# Fitting a Minibinder to the Transcriptional Regulator ModE

The site on ModE posed a problem of mixed chemistry. Its helices and loops placed leucines, alanines and prolines, which favor burial away from water, beside arginines and glutamates, whose charges need water or polar partners. A 69-residue, three-helix minibinder had to accommodate both.

Target sequence: MARRRTAAISGDPAGEQAGPGLSIRLDPAPGLRIGPGKVRLLEEIGRNGSISAAGRALGMSYRRAWELVEDLNRGLGRPVVETAAGGAGGGGARLTRLGERVIREYRSIEAEAHAAALPRLLALLRPEEDGEPGGA

Starting binder sequence: FDENLKVSKEELSEMIDDLYDVYLEHLGEGVAEKVAEPSFKEVEKADEEEKKVIYYFLKRLEEGAKGLQ

Every structure and binding effect described here came from computer prediction rather than measurement. A script chose the mutations, and each variant was built from and compared with the template, meaning the best design up to that point.

## 1. Ser39 to Ile and Phe40 to Leu

Changing binder Ser39 to Ile and Phe40 to Leu, both in helix 2, was expected to help. Ser39 had only grazed target Leu118, whereas Ile packed against both Ala115 and Leu118. Binder Val35 also gained contact with target Glu112, while position 40 made no lasting target contact before or after.

A larger nonpolar side chain plausibly covered this hydrophobic patch better, although neither mutation was tested alone. Both were carried into the new template.

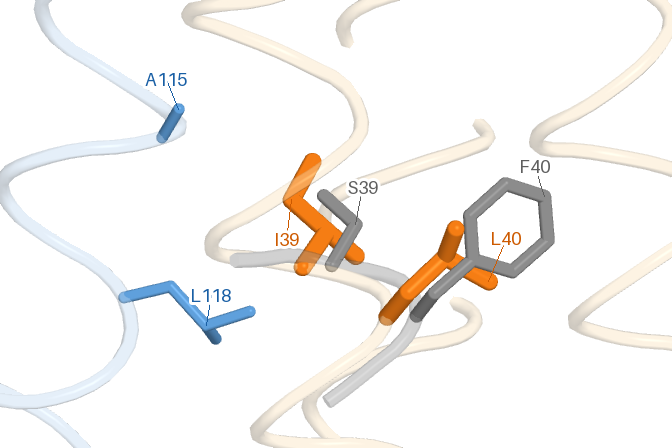
Ser39 to Ile and Phe40 to Leu with target Ala115 and Leu118, showing old side chains in gray, new ones in orange and target residues in blue. Only one of the repeated predictions is pictured each time, with dashes for its possible hydrogen bonds; the text follows the consensus of the predictions, so the two can differ.

## 2. Phe57 to Tyr and Glu63 to Trp

The variant with Phe57 to Tyr and Glu63 to Trp, in helix 3, underperformed in silico. Tyr kept Phe's contacts with target Pro20, Gly21, His114, Leu118 and Leu121, adding a hydrogen bond to the His114 backbone. Where Glu63 had brushed target Arg40, Trp packed against it and Pro13, and formed a backbone hydrogen bond with Arg40.

Extra contacts thus did not guarantee improvement. Burying a hydroxyl or losing a negative charge near arginine may have been costly, but the two effects could not be separated.

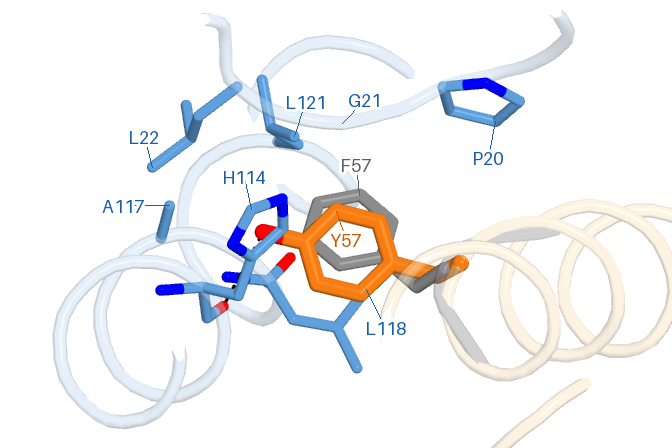
Phe57 to Tyr with target Pro20, Gly21, His114, Leu118 and Leu121 among the residues drawn.

## 3. Tyr56 to His

Tyr56 to His, in helix 3, made little difference in silico. Tyr had rested on target Pro20, and His touched both Pro20 and Gly19. Either flat ring could apparently cover this loop, and the template kept Tyr.

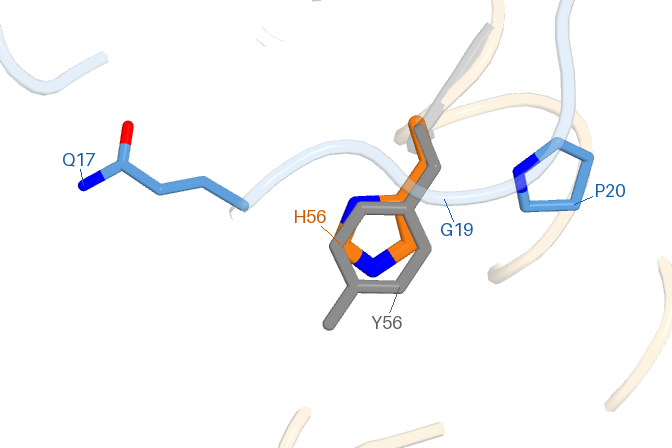
Tyr56 to His with target Gln17, Gly19 and Pro20.

## 4. Gln69 to Tyr

At the binder's C-terminus, Gln69 to Tyr was expected to hurt. Gln had formed a backbone hydrogen bond with target Arg47, which Tyr hardly reached. A new salt bridge between binder Glu63 and target Arg40 did not compensate. The ring may have disturbed how the chain end lay against Arg47.

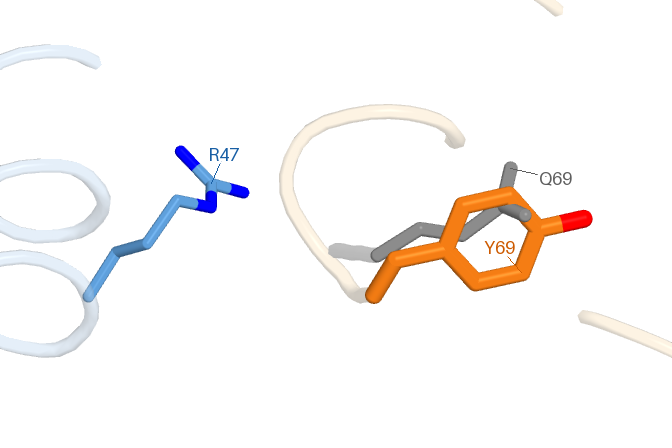
Gln69 to Tyr with target Arg47.

## 5. Leu27 to Met

Replacing Leu27 with Met in helix 1 underperformed badly in silico. Leu had packed against target Arg104 and Arg107, whose hydrocarbon stems can serve as a nonpolar surface. The Met variant could not be placed reliably on the target. Its unbranched, flexible side chain may have fitted less snugly, but no contacts were available to explain so large a loss.

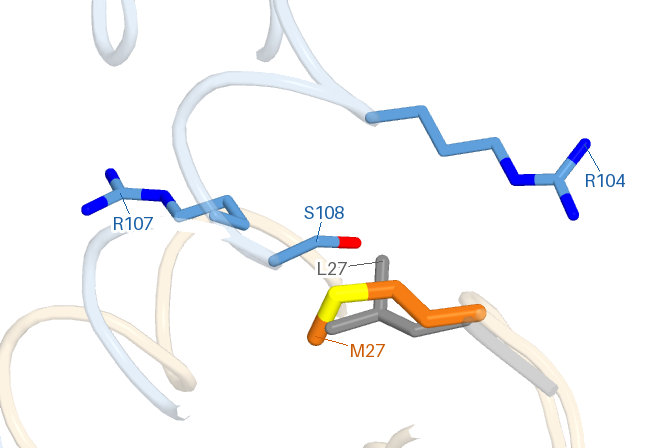
Leu27 to Met with target Arg104, Arg107 and Ser108.

## 6. Ile54 to Lys

Ile54 to Lys, in helix 3, was expected to hurt. Ile had nestled against target Leu118 and Leu122; Lys held no consistent target contact, and the binder adopted a different pose. Two leucines offer nothing to stabilize a charge, which probably made this a poor location for Lys.

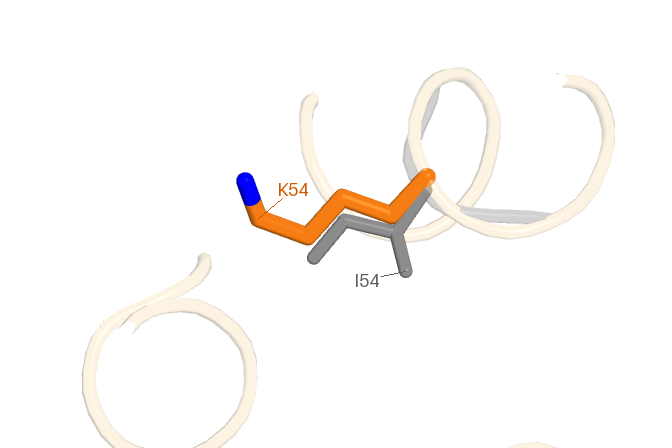
Ile54 to Lys, with the old binder laid onto the new pose and no target residue near enough to draw.

## 7. Ile54 to Trp and Phe57 to Ser

Together, Ile54 to Trp and Phe57 to Ser were expected to hurt severely. The original pair had covered a largely hydrophobic stretch including target Pro20, Leu118, Leu121 and Leu122, and the variant yielded no trustworthy binding geometry. Trp might have crowded the leucines, Ser might have left a cavity, or both.

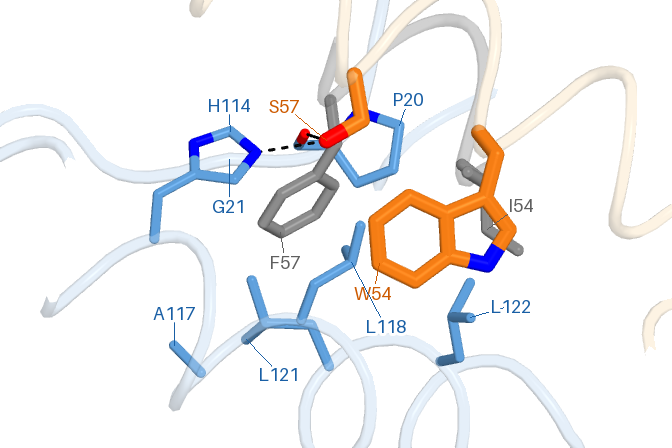
Ile54 to Trp and Phe57 to Ser with target residues including Pro20, His114, Leu118, Leu121 and Leu122.

## 8. His26 to Glu and Leu27 to Glu

With His26 to Glu and Leu27 to Glu in helix 1, the binder underperformed by a wide margin in silico. His26 had skimmed target Arg104, while Leu27 had lain against Arg104 and Arg107. Although negative charges might seem natural partners for those arginines, no dependable pose emerged, and the loss could not be assigned to either mutation.

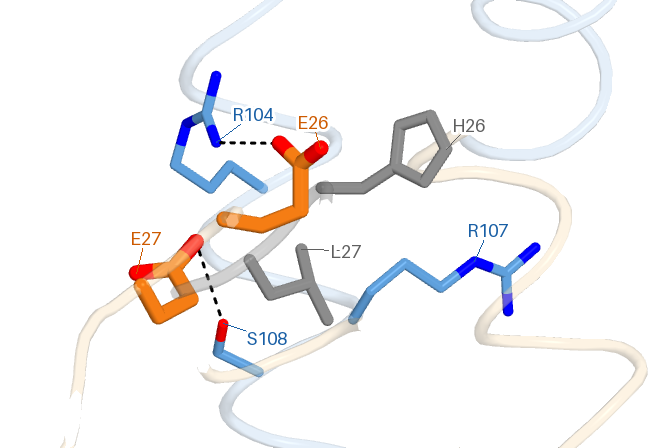
His26 to Glu and Leu27 to Glu with target Arg104, Arg107 and Ser108.

## 9. Gly67 to Asn and Gln69 to Trp

Gly67 to Asn, late in helix 3, combined with Gln69 to Trp was expected to hurt greatly. Both original residues had made backbone hydrogen bonds with target Arg47. Asn instead packed against target Glu43, Trp scarcely met Arg47, and binder Val35 lost contact with target Glu112. Added bulk seemed to spoil the backbone's approach to Arg47, although each mutation's share was unknown.

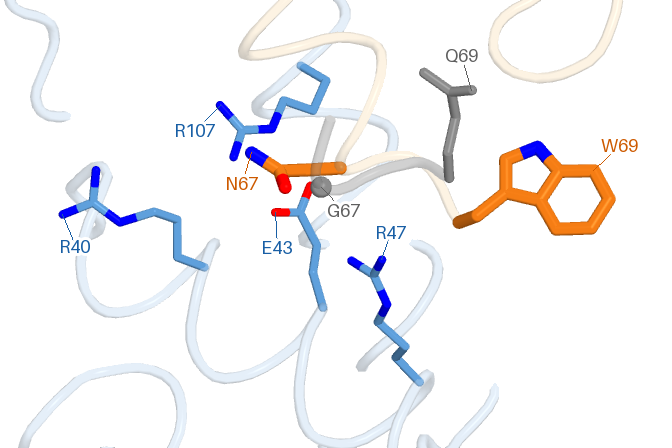
Gly67 to Asn and Gln69 to Trp with target Arg40, Glu43, Arg47 and Arg107.

## 10. Leu27 to Glu

On its own, Leu27 to Glu underperformed sharply in silico. Glu still packed against target Arg104, added a salt bridge to it and hydrogen-bonded to Ser108, while binder Leu68 also reached Arg104. However, position 27 no longer packed against Arg107. Binder Val31 lost target Ser108, and binder Gly67 lost its hydrogen bond with target Arg47.

Exposed salt bridges compete with water, and this one apparently could not replace leucine's fit.

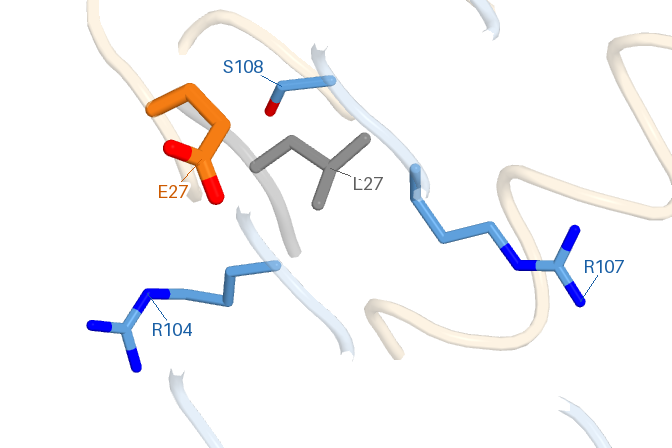
Leu27 to Glu with target Arg104, Arg107 and Ser108.

## 11. Leu27 to Ile

The isomeric swap of Leu27 to Ile was expected to hurt. Ile retained target Arg107 but lost Arg104, while binder Glu50 gained packing against target Arg126. Ile branches closer to the backbone than Leu does, which may have kept it from spanning both arginines.

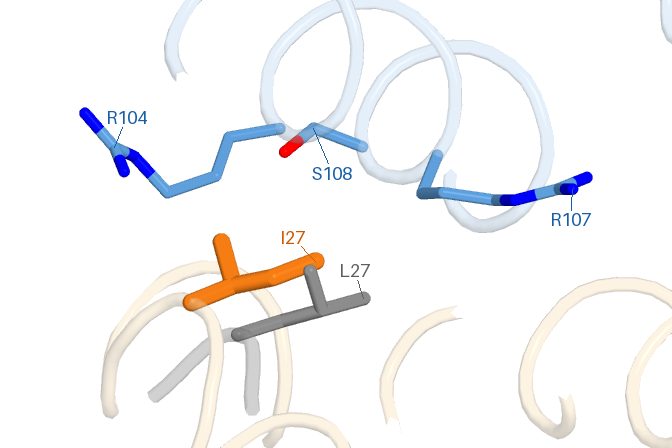
Leu27 to Ile with target Arg104, Arg107 and Ser108.

## 12. Tyr23 to Ser

Shortening Tyr23 to Ser in helix 1 was expected to hurt substantially. Tyr had packed against target Ala111, and the Ser variant had no convincing placement. Alanine's small side chain leaves room that a large partner can fill, so the ring may have closed a gap at the interface, supported the binder's own fold, or both.

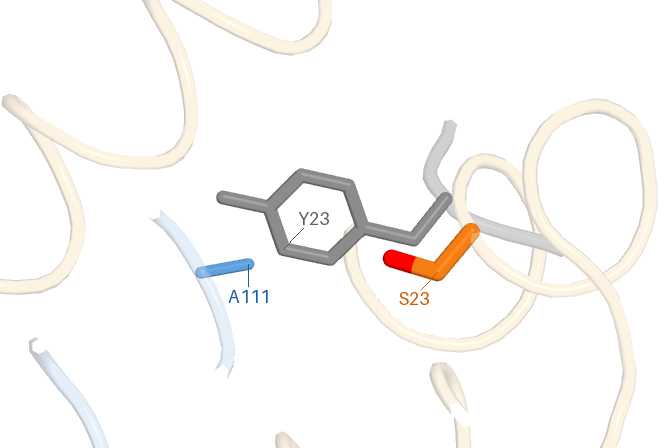
Tyr23 to Ser with target Ala111.

## 13. Leu27 to Arg

Leu27 to Arg underperformed heavily in silico. The complex could not be modelled with confidence, so nothing could be said about new contacts. Besides giving up leucine's shape, the mutation put a positive charge where Leu had met target Arg104 and Arg107, making repulsion a plausible further cost.

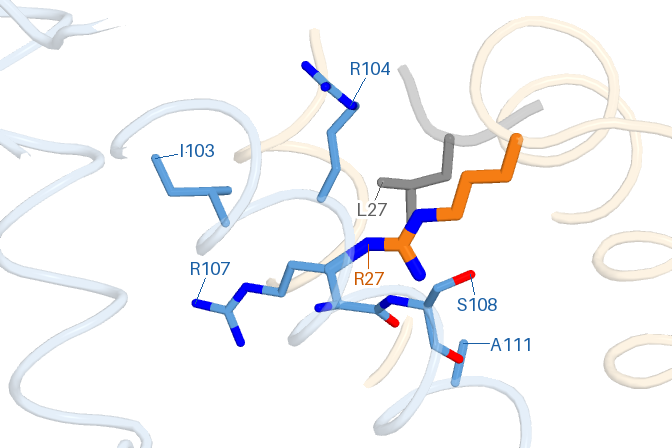
Leu27 to Arg with target Ile103, Arg104, Arg107, Ser108 and Ala111.

## 14. Leu27 to Phe

Enlarging Leu27 to Phe was expected to hurt. The ring preserved packing against target Arg104 and Arg107 and added Ser108, so the contacts did not explain the decline. Taken with Met, Glu, Ile and Arg, this result suggested that the position needed leucine's particular shape as well as its nonpolar character.

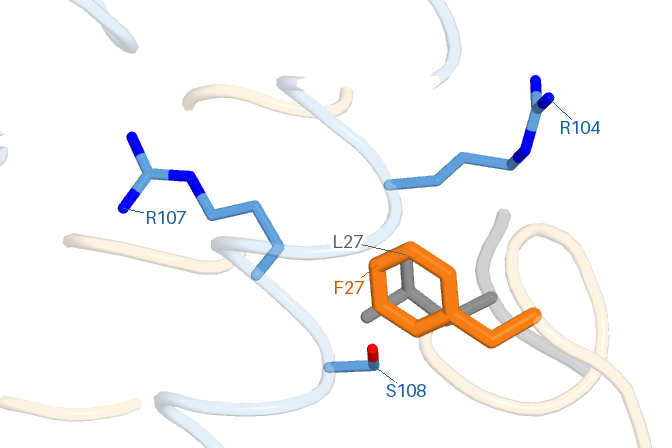
Leu27 to Phe with target Arg104, Arg107 and Ser108.

## 15. Ile39 to Thr and Gly64 to Tyr

Pairing Ile39 to Thr in helix 2 with Gly64 to Tyr in helix 3 underperformed in silico. The smaller, more polar Thr only brushed target Ala115 and Leu118, where Ile had packed. Tyr lay against target Glu110 and His114 but lacked Gly64's backbone hydrogen bond with Arg107. Binder Val35 also lost target Glu112. Either thinner hydrophobic coverage or the missing hydrogen bond could have been responsible.

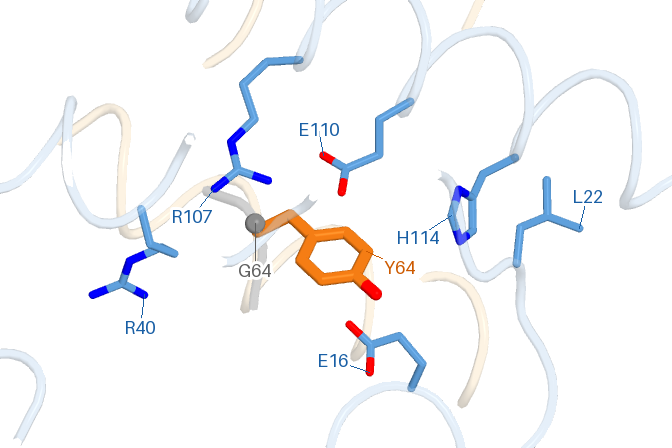
Gly64 to Tyr with target residues including Arg107, Glu110 and His114.

## 16. Ile16 to Val

Trimming Ile16 to Val in helix 1 outperformed the template in silico. Neither side chain maintained contact with the target. Elsewhere, binder Lys34 gained a salt bridge with target Glu112, while binder Val35 lost its contact with that residue. A small adjustment among the binder's helices was possible, but the contacts offered no clear explanation. Val16 joined the template.

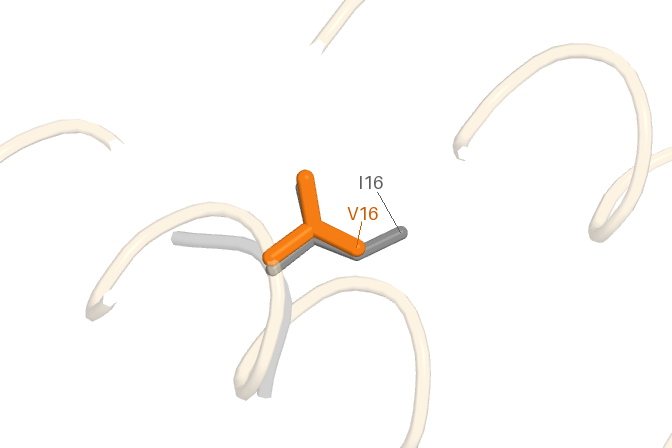
Ile16 to Val, with no target residue near enough to draw.

## 17. Phe57 to Met

Phe57 to Met was expected to help. Met kept target Pro20, His114 and Leu118 but relinquished Gly21 and Leu121. Binder Val35 regained target Glu112, and binder Ile54 lost target Leu122.

A flexible nonpolar chain may have settled between the target's loop and helix more comfortably than a rigid ring, despite touching fewer residues. Met57 was carried forward.

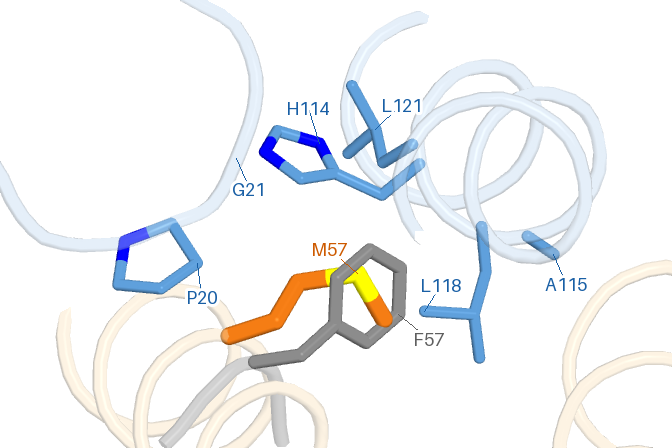
Phe57 to Met with target Pro20, Gly21, His114, Ala115, Leu118 and Leu121.

## 18. His26 to Tyr

The effect of His26 to Tyr was expected to be negligible. Both rings made only glancing contact with target Arg104, consistent with a position at the interface's edge. The template retained His.

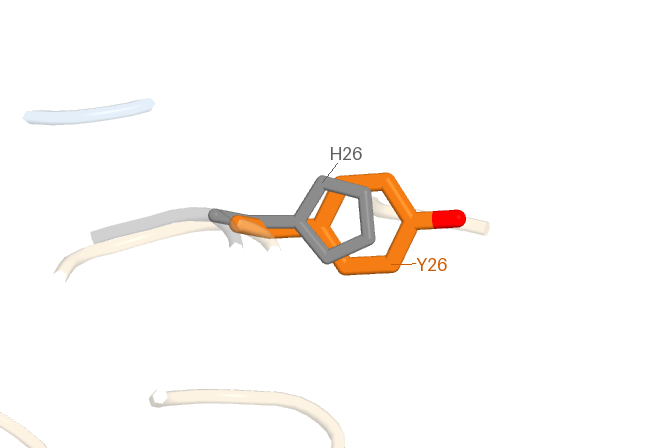
His26 to Tyr, with no target residue near enough to draw.

## What the predictions favored

The best design was variant 17, carrying Ile16 to Val, Ser39 to Ile, Phe40 to Leu and Phe57 to Met. It far outperformed the starting binder in silico, and its interface was predicted with confidence.

Final binder sequence: FDENLKVSKEELSEMVDDLYDVYLEHLGEGVAEKVAEPILKEVEKADEEEKKVIYYMLKRLEEGAKGLQ

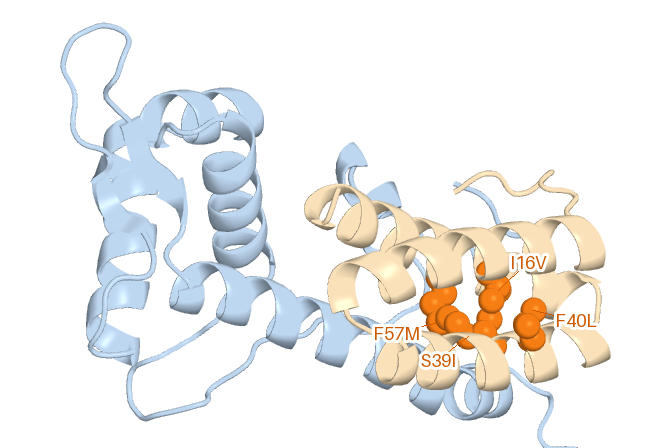
The whole final complex, with the target in pale blue, the binder in pale orange and side chains that differ from the start as orange spheres.

The predictions favored well-fitted nonpolar side chains on the target's hydrophobic patch. Binder Ile39 covered target Ala115 and Leu118, Ile54 met Leu118, and Met57 spanned Pro20, His114 and Leu118. Binder Val53, never varied, packed against target Pro20, Leu122 and Leu125. In helix 1, the predictions favored a large residue, Tyr23, over target Ala111, and specifically Leu27 against target Arg104 and Arg107. Binder positions 26 and 56 each tolerated either His or Tyr, while Val16 helped without touching the target.

Polar contacts completed the modelled interface. Binder Arg60 hydrogen-bonded to the backbone of target Gly19 and Leu22, and binder Glu50 paired with target Arg126, though neither was varied. Backbone hydrogen bonds linked binder Gly64 to target Arg107, and binder Lys66 and Gly67 to target Arg47. Small residues appeared preferable at 64 and 67, although these were only changed in double mutants.

The predictions argued against charge at binder positions 27 and 54, shrinking Tyr23 to Ser, and bulky rings at the C-terminus. Above all, they favored a close fit over simply adding contacts or matching nearby charges.